# A nanobody against an archaeal winged helix-turn-helix

Our target is a winged helix-turn-helix protein from Archaea, possibly a single domain of it: MDDQDLKILGAMNAISPMSFVSPIEVNDIVKLNKMDLGDRLMLMKKLGYVDIITRDFVSSNTLPNFIAKIKLTDLGRRALKEI

Here is the starting nanobody, numbered sequentially along the chain rather than by an antibody scheme: QVQLVESGGGLVQPGGSLRLSCAASGSIGWFNIMGWYRQAPGKQRELVAHILSTGSANYADSVKGRFTISRDNAKNTVYLQMNSLKPEDTAVYYCNERSFDWVSGILVPARGGDSWGQGTQVTVSS

A model of the two together, with the target as the first chain:
């Protein structure tokens, strides 16, 4: 987990610490390439920091890797508190 | 702190429209989120829509396609255009503001917590 991943978690926490949020809204804050954001989110899901909902198709509300909704886990919120 | 004044509520027939306004004043953070919540009698307050100071907006599923949130950053005012109103939209609508600071590149809530308006009644009845 690097500083950019912490900025993503921080943006998710600011929008809503307990609910699913839009990765598009998160990217309006962190301003990454959408493929890079999607790759970081999938790795953070694998490590247990976030939950992810995907769709079967790409739309204006999804990332190119089909991520549609994202949510902090307890572990993700704890990672923010440790900094 | 931040003061919020709502206006624009009222009585309207099903299928009608209303436009809510919320003017913010006081110590508003550079990055903030303004939004509308609603509470019907006997129910919990729920998010209707919010809009970031960057302009990005999000909506509850129950209002998508019918409601539009917008903001005028020069006036620190947020608007909720409510179209195709249904009896189920009847509630007190509250404006909310959350301010944030950047700390080492991470957003953290500004001191003082959320600010809330007094609420404005929206009644949709035939």
């Amino acid at each position: 987990m690097d500083d950019q991943d912490l900025k993503i978690l921080g943006a998710m926490n600011a929008i809503s610490p307990m609910s699913f949020v839009s990765p598009i809204e998160v990217n309006d804050i962190v301003k990454l390439n959408k493929m890079d954001l999607g790759d970081r989110l999938m790795l953070m899901k694998k490590l247990g920091y976030v939950d992810i909902i995907t769709r079967d198709f790409v739309s204006s509300n999804t990332l190119p890797n089909f991520i549609a909704k994202i949510k902090l886990t307890d572990l993700g919120r704890r990672a923010l508190k440790e900094i | 702190q931040v003061q919020l004044v709502e206006s624009g509520g009222g009585l309207v027939q099903p299928g009608g429209s209303l436009r809510l306004s919320c003017a913010a004043s006081g110590s508003i953070g550079w990055f903030n989120i303004m939004g509308w919540y609603r509470q019907a009698p006997g129910k919990q307050r729920e998010l209707v829509a919010h809009i970031l100071s960057t302009g990005s907006a999000n909506y509850a599923d129950s209002v998508k396609g019918r409601f539009t949130i917008s903001r005028d950053n020069a006036k620190n005012t947020v608007y909720l255009q409510m179209n195709s109103l249904k009896p189920e939209d009847t509630a007190v609508y509250y404006c909310n503001e959350r301010s944030f600071d950047w700390v080492s590149g991470i957003l953290v809530p500004a001191r003082g917590g959320d600010s809330w308006g007094q609420g404005t009644q929206v009644t949709v009845s035939s």

Every structure and outcome we discuss is a computer prediction, and none has been confirmed by experiment.

## Facing target Glu25, Ile29 and Ala14

We begin with Asn58→Lys, which is predicted to make the binder less sticky toward the target than our baseline, the starting design. Asn58, in CDR2, only grazes target Glu25. You might expect lysine to pair with that acid, but the mutant has no reliable docked structure, and so slight a contact doesn't explain the loss.

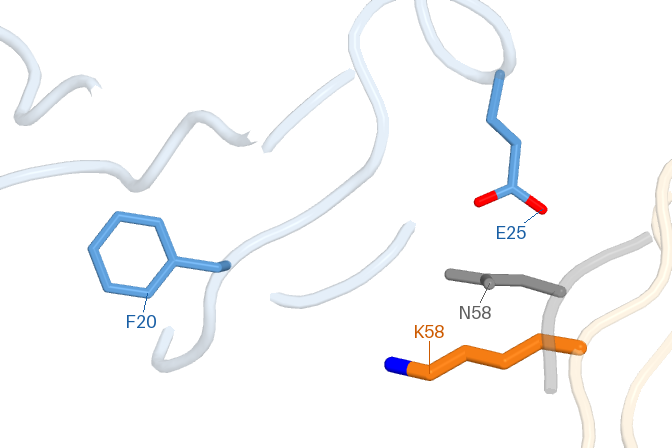
Asn58→Lys near target Phe20 and Glu25, with the old side chain in gray, the new one in orange and target residues in blue. These views use one predicted model apiece and draw its polar contacts as dashes; the description keeps to bonds found in a majority of the models.

Next, Phe31→Leu/Leu52→Lys/Arg98→Ile: predicted binding is down against the baseline. Phe31 in CDR1 and Leu52 in CDR2 both rest on target Ile29, while Arg98 in CDR3 hydrogen-bonds to the backbone of target Ala14 and Ile15. The mutant cannot be placed with confidence. Lost nonpolar packing and lost hydrogen bonding are both plausible causes, and we can't separate them.

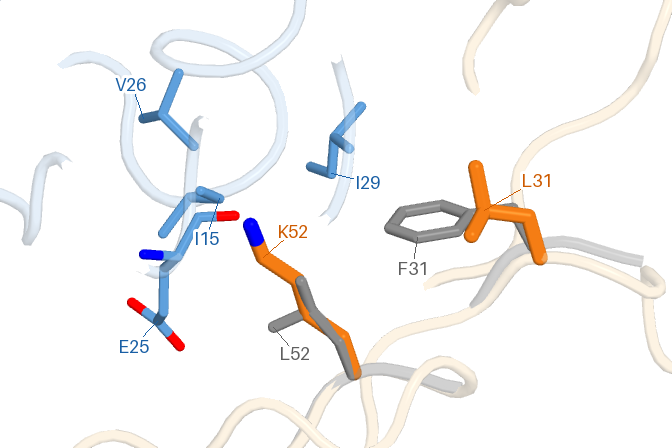
Leu52→Lys and Phe31→Leu, laid onto the earlier pose, with target Ile15, Glu25, Val26 and Ile29.

For Arg98→Tyr alone, the predicted outcome relative to the baseline is a loss. Again the docking is uncertain, but now a single substitution is responsible. Arginine's long, flexible side chain ends in hydrogen-bond donors well suited to backbone carbonyls, and a stiff tyrosine probably cannot reach target Ala14 and Ile15 in the same way.

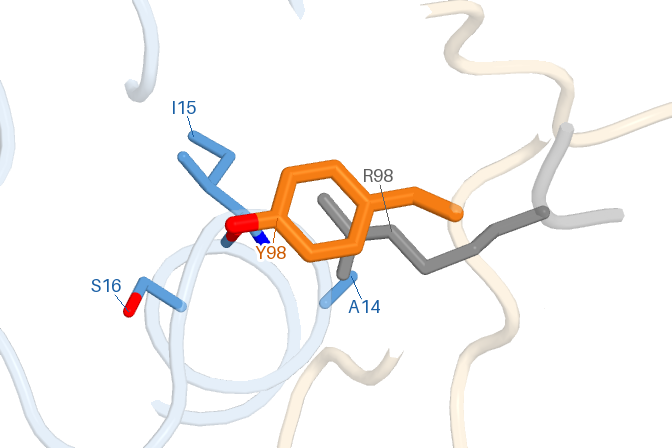
Arg98→Tyr, laid onto the earlier pose, with target Ala14, Ile15 and Ser16.

## The CDR1 loop

Ile28→Asp is predicted to make the binder stickier than the baseline. Neither side chain at this position holds a steady contact with the target, though over in CDR2, Leu52 now also packs against target Glu25. The effect may be indirect, perhaps a shift in how the loops sit. We keep Asp28 in the new baseline.

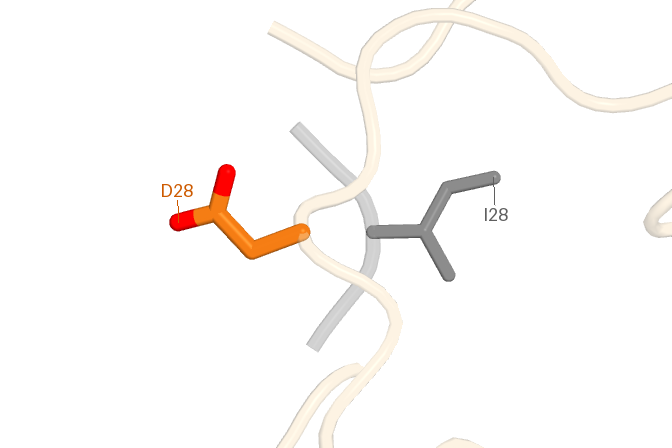
Ile28→Asp, with the old binder laid onto the new pose and no target residue close enough to draw.

With Trp30→Ser, computed binding goes up against the baseline. Both the large aromatic ring and the small polar side chain stay clear of lasting target contact, so the contacts offer no explanation. Ser30 joins Asp28 in the baseline.

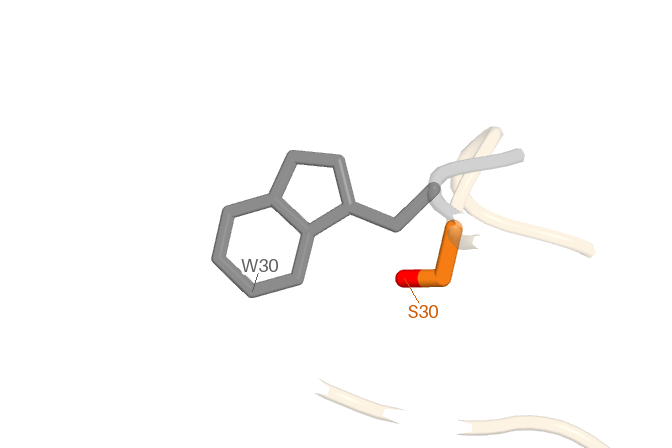
Trp30→Ser, with no target residue close enough to draw.

## CDR3 and CDR2 along the target helices

The predicted result for Arg98→Tyr/Gly105→Ala/Ile106→Val is a large loss from the baseline. We have met Tyr98 already. Further along CDR3, Gly105 brushes target Lys7, and Ile106 nestles against target Leu6, Lys7 and the terminal Ile83. No dependable complex emerges. Removing the arginine is a likely contributor, and the shorter valine may fill its site less well.

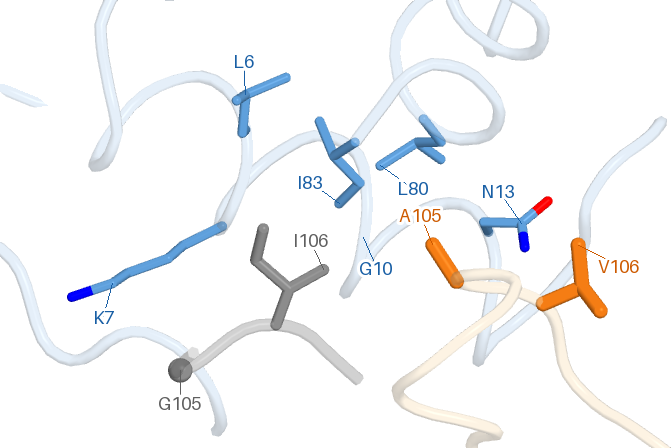
Ile106→Val and Gly105→Ala, laid onto the earlier pose, with target Leu6, Lys7, Gly10, Asn13, Leu80 and Ile83.

Leu52→Asp leaves the binder less sticky than the baseline in the prediction. Leucine lies against target Glu25 and Ile29, whereas aspartate puts a negative charge close to that same glutamate. The natural reading is that we have traded useful nonpolar packing for repulsion.

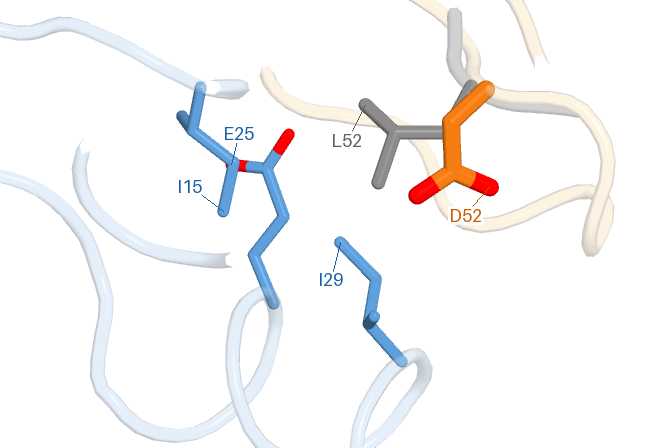
Leu52→Asp with target Ile15, Glu25 and Ile29.

Now Phe100→Tyr/Gly105→Tyr/Pro109→Thr: predicted binding is far below the baseline. All of these lie in CDR3, where Phe100 leans on target Ala14, and Gly105 and Pro109 skim target Lys7 and Asn13, respectively. The mutant's position on the target is uncertain. Glycine and proline often set a loop's shape, so replacing them could matter, but we can't single out a cause.

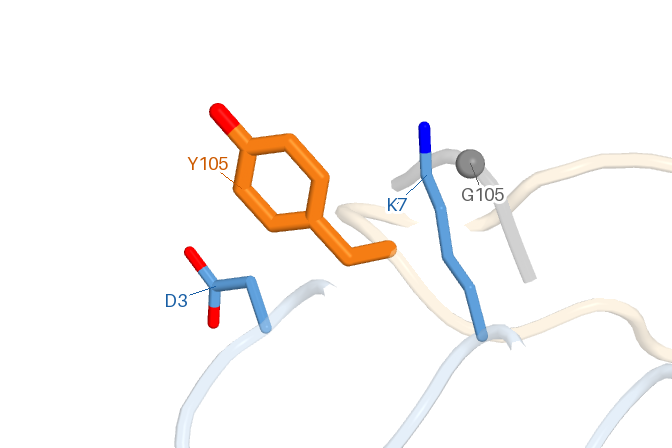
Gly105→Tyr with target Asp3 and Lys7.

For Ser53→Asp/Ile106→Gly/Gly112→Glu, the computed outcome is a large loss against the baseline, with no trustworthy docking. Ser53 in CDR2 and Gly112 in CDR3 have no steady target contact to lose. Glycine at 106, however, removes the whole side chain that meets target Leu6, Lys7 and Ile83. That makes it the leading suspect, though it isn't tested alone.

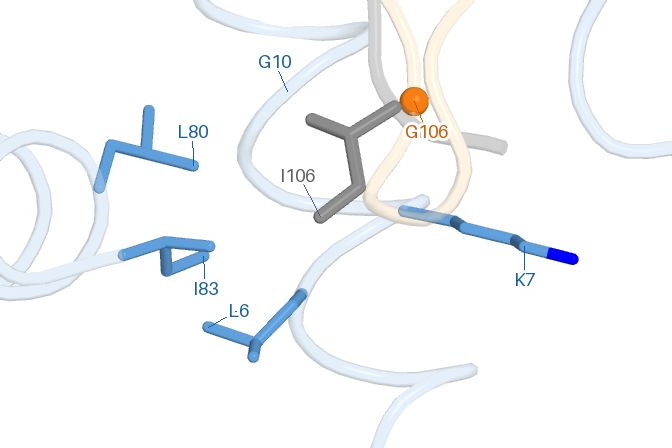
Ile106→Gly with target Leu6, Lys7, Gly10, Leu80 and Ile83.

Phe31→Arg/Ser56→Asp/Ile106→Val is predicted to make the binder much less sticky than the baseline. Ser56, in CDR2, packs against and hydrogen-bonds to target Asp28, so aspartate here would face its own charge. Arginine brings a charge to where Phe31 meets target Ile29, and valine trims position 106. Any of these might hurt, and the predicted complex is too uncertain to tell us which.

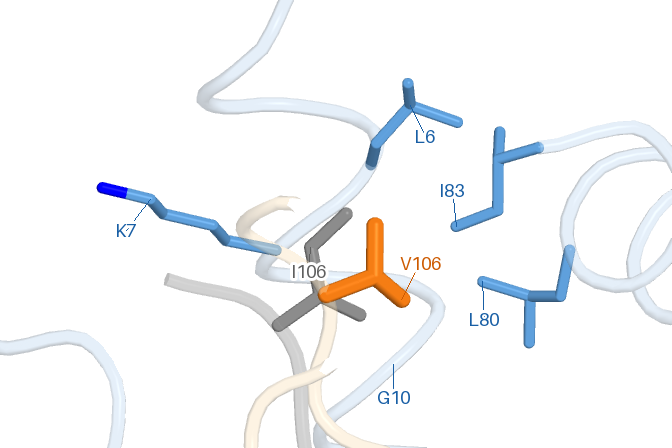
Ile106→Val with target Leu6, Lys7, Gly10, Leu80 and Ile83.

With Ser56→His/Ser104→Leu/Ile106→Leu, modelled binding falls far below the baseline. His56 gives up the serine's contacts with target Asp28 and lies against target Ile24 and Glu25 instead. Leu104 loses the serine's light touch on target Lys7. Leu106 keeps target Lys7 and Ile83 but misses Leu6, even though leucine and isoleucine are the same size. Binder Trp102 picks up packing on target Ile29, which evidently doesn't make up for the combined changes.

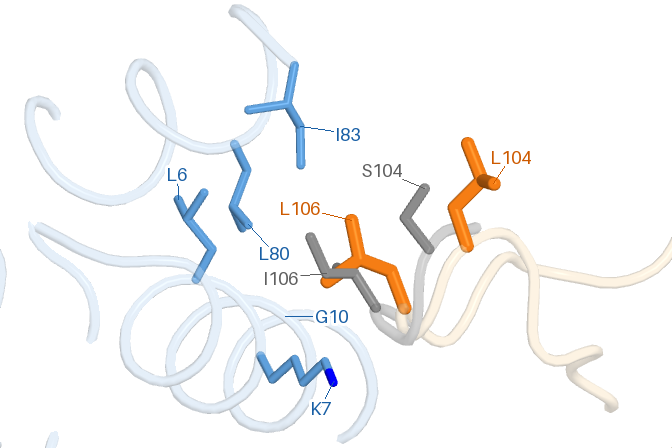
Ile106→Leu and Ser104→Leu with target Leu6, Lys7, Gly10, Leu80 and Ile83.

The predicted outcome for Phe31→Ile/Leu52→Gly/Leu107→Phe, compared with the baseline, is a large loss. All the original side chains converge on target Ile29, and Leu107, in CDR3, also reaches target Ala14. The mutant finds no convincing placement. Shrinking some side chains while enlarging another probably spoils the fit of this nonpolar cluster.

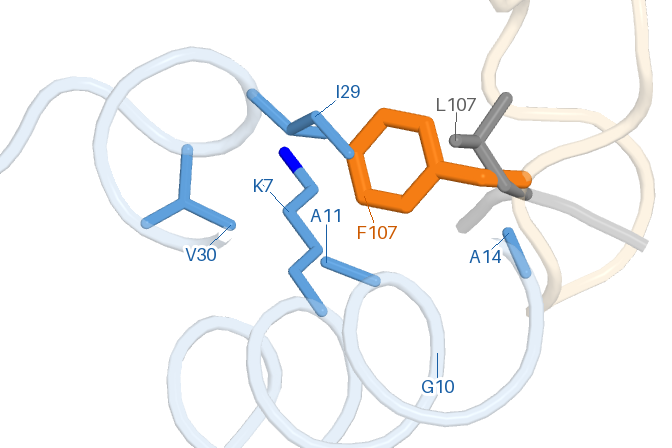
Leu107→Phe with target Lys7, Gly10, Ala11, Ala14, Ile29 and Val30.

## Beside target Asp28 and Lys7

Ser53→Asp/Ser56→Lys/Asp101→Tyr is predicted to make the binder stickier than the baseline. Positions 53 and 101, the latter in CDR3, have no steady target contact before or after. Lys56 still packs against target Asp28 but drops the serine's hydrogen bond, and binder Thr54 now bonds to that aspartate instead. Ile33, in CDR1, also settles against target Ala14. A positive charge beside an acid makes chemical sense, but the gain belongs to the whole set, which we carry forward as the baseline.

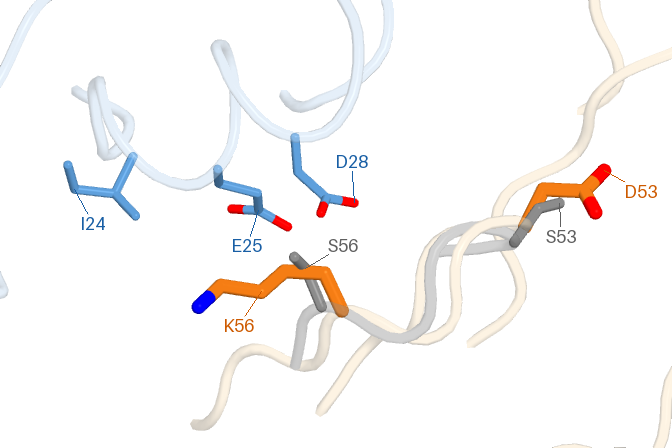
Ser56→Lys and Ser53→Asp with target Ile24, Glu25 and Asp28.

Then Asn58→Ser/Ser104→Thr/Gly105→His: predicted binding is sharply down against the baseline. Ser58 grazes target Glu25 just as asparagine does, and Thr104 slips away from target Lys7. His105 now presses on that lysine, while binder Ile106 loses its own contact with it. Binder Ile33 adds packing on target Ile15. Histidine may be crowding out its neighbour, although the other substitutions could share the responsibility.

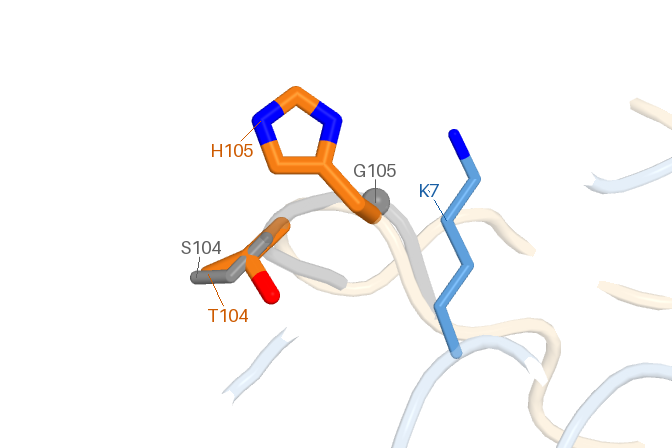
Gly105→His and Ser104→Thr with target Lys7.

## Around target Ala14 and Leu6

For Phe100→Tyr by itself, the computed outcome is a large loss from the baseline. The ring still rests on target Ala14, tyrosine adds a hydrogen bond to that residue's backbone, and binder Lys56 gains packing on target Glu25. So the contacts don't account for the result. Perhaps the hydroxyl is awkward to accommodate, but notice that an added hydrogen bond need not improve a design.

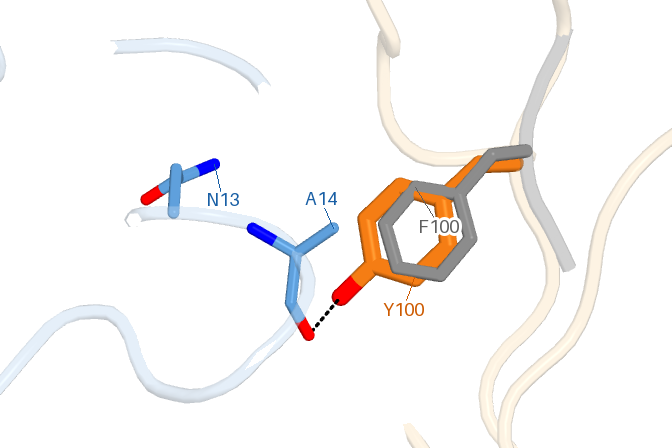
Phe100→Tyr with target Asn13 and Ala14.

Ile33→Val/Arg98→Gly/Phe100→Val makes the binder far less sticky than the baseline in the prediction. Ile33 and Phe100 both pack against target Ala14, and Arg98 holds the backbone there and at Ile15. Every replacement is smaller, and no reliable complex forms in the model. Together they probably strip away too much of the surface that cradles this part of the helix.

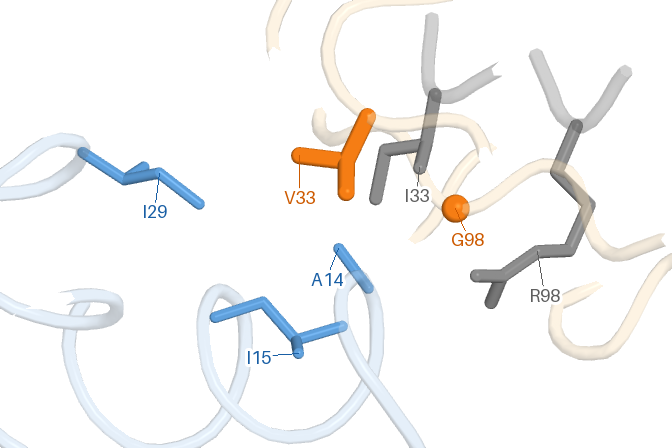
Ile33→Val and Arg98→Gly with target Ala14, Ile15 and Ile29.

With Ile106→Tyr, predicted binding is far down against the baseline. Tyrosine keeps the packing on target Leu6, Lys7 and Ile83, and even adds a hydrogen bond to target Asp3. Again the contacts alone don't explain the loss. Since valine, glycine and leucine here also appear only in losing mutants, we might infer that the site prefers isoleucine's particular shape.

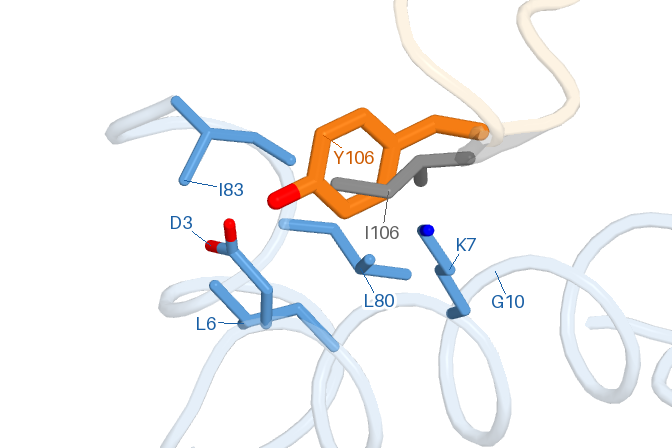
Ile106→Tyr with target Asp3, Leu6, Lys7, Gly10, Leu80 and Ile83.

## What this target wants from a binder

The best design overall carries Ile28→Asp/Trp30→Ser/Ser53→Asp/Ser56→Lys/Asp101→Tyr. It is predicted to bind far better than the start, with moderate confidence in the modelled interface.

Here is its sequence: QVQLVESGGGLVQPGGSLRLSCAASGSDGSFNIMGWYRQAPGKQRELVAHILDTGKANYADSVKGRFTISRDNAKNTVYLQMNSLKPEDTAVYYCNERSFYWVSGILVPARGGDSWGQGTQVTVSS

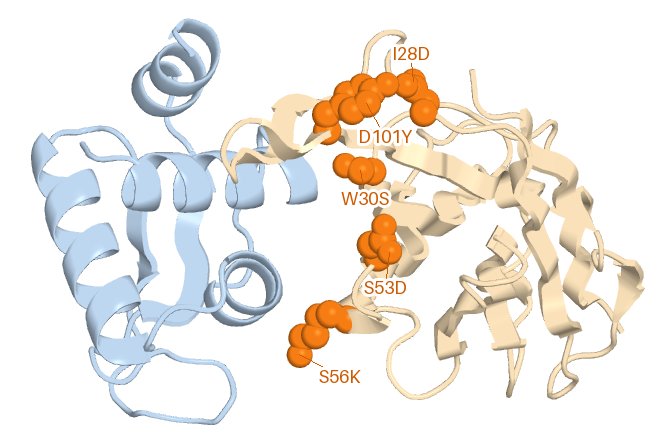
The whole final complex, with the target in pale blue, the binder in pale orange and side chains that differ from the start as orange spheres.

So what do the predictions favor? They favor keeping the nonpolar core: binder Phe31, Leu52 and Leu107 on target Ile29, binder Ile33, Phe100 and Leu107 on target Ala14, and the branched Ile106 against target Leu6, Lys7 and Ile83. They also favor Arg98 as a long hydrogen-bond donor to the backbone of target Ala14 and Ile15. The evidence is most direct at 52, 98, 100 and 106, where we have single substitutions.

On the acidic side of the site, the best model has binder His50 bonding to target Glu25, and binder Thr54 and Lys56 attending to target Asp28. Negative charge facing these acids looks unfavorable, most clearly at 52. Positive charge is no general remedy, since lysine at 58 is a predicted loss.

The predictions also argue against tyrosine at 98, 100 or 106 and, more tentatively, against replacing Gly105, which we see changed only in combinations. The room for improvement appears to lie mostly outside the contact surface, where small polar side chains at binder positions 28 and 30 each raise predicted binding while the core stays in place.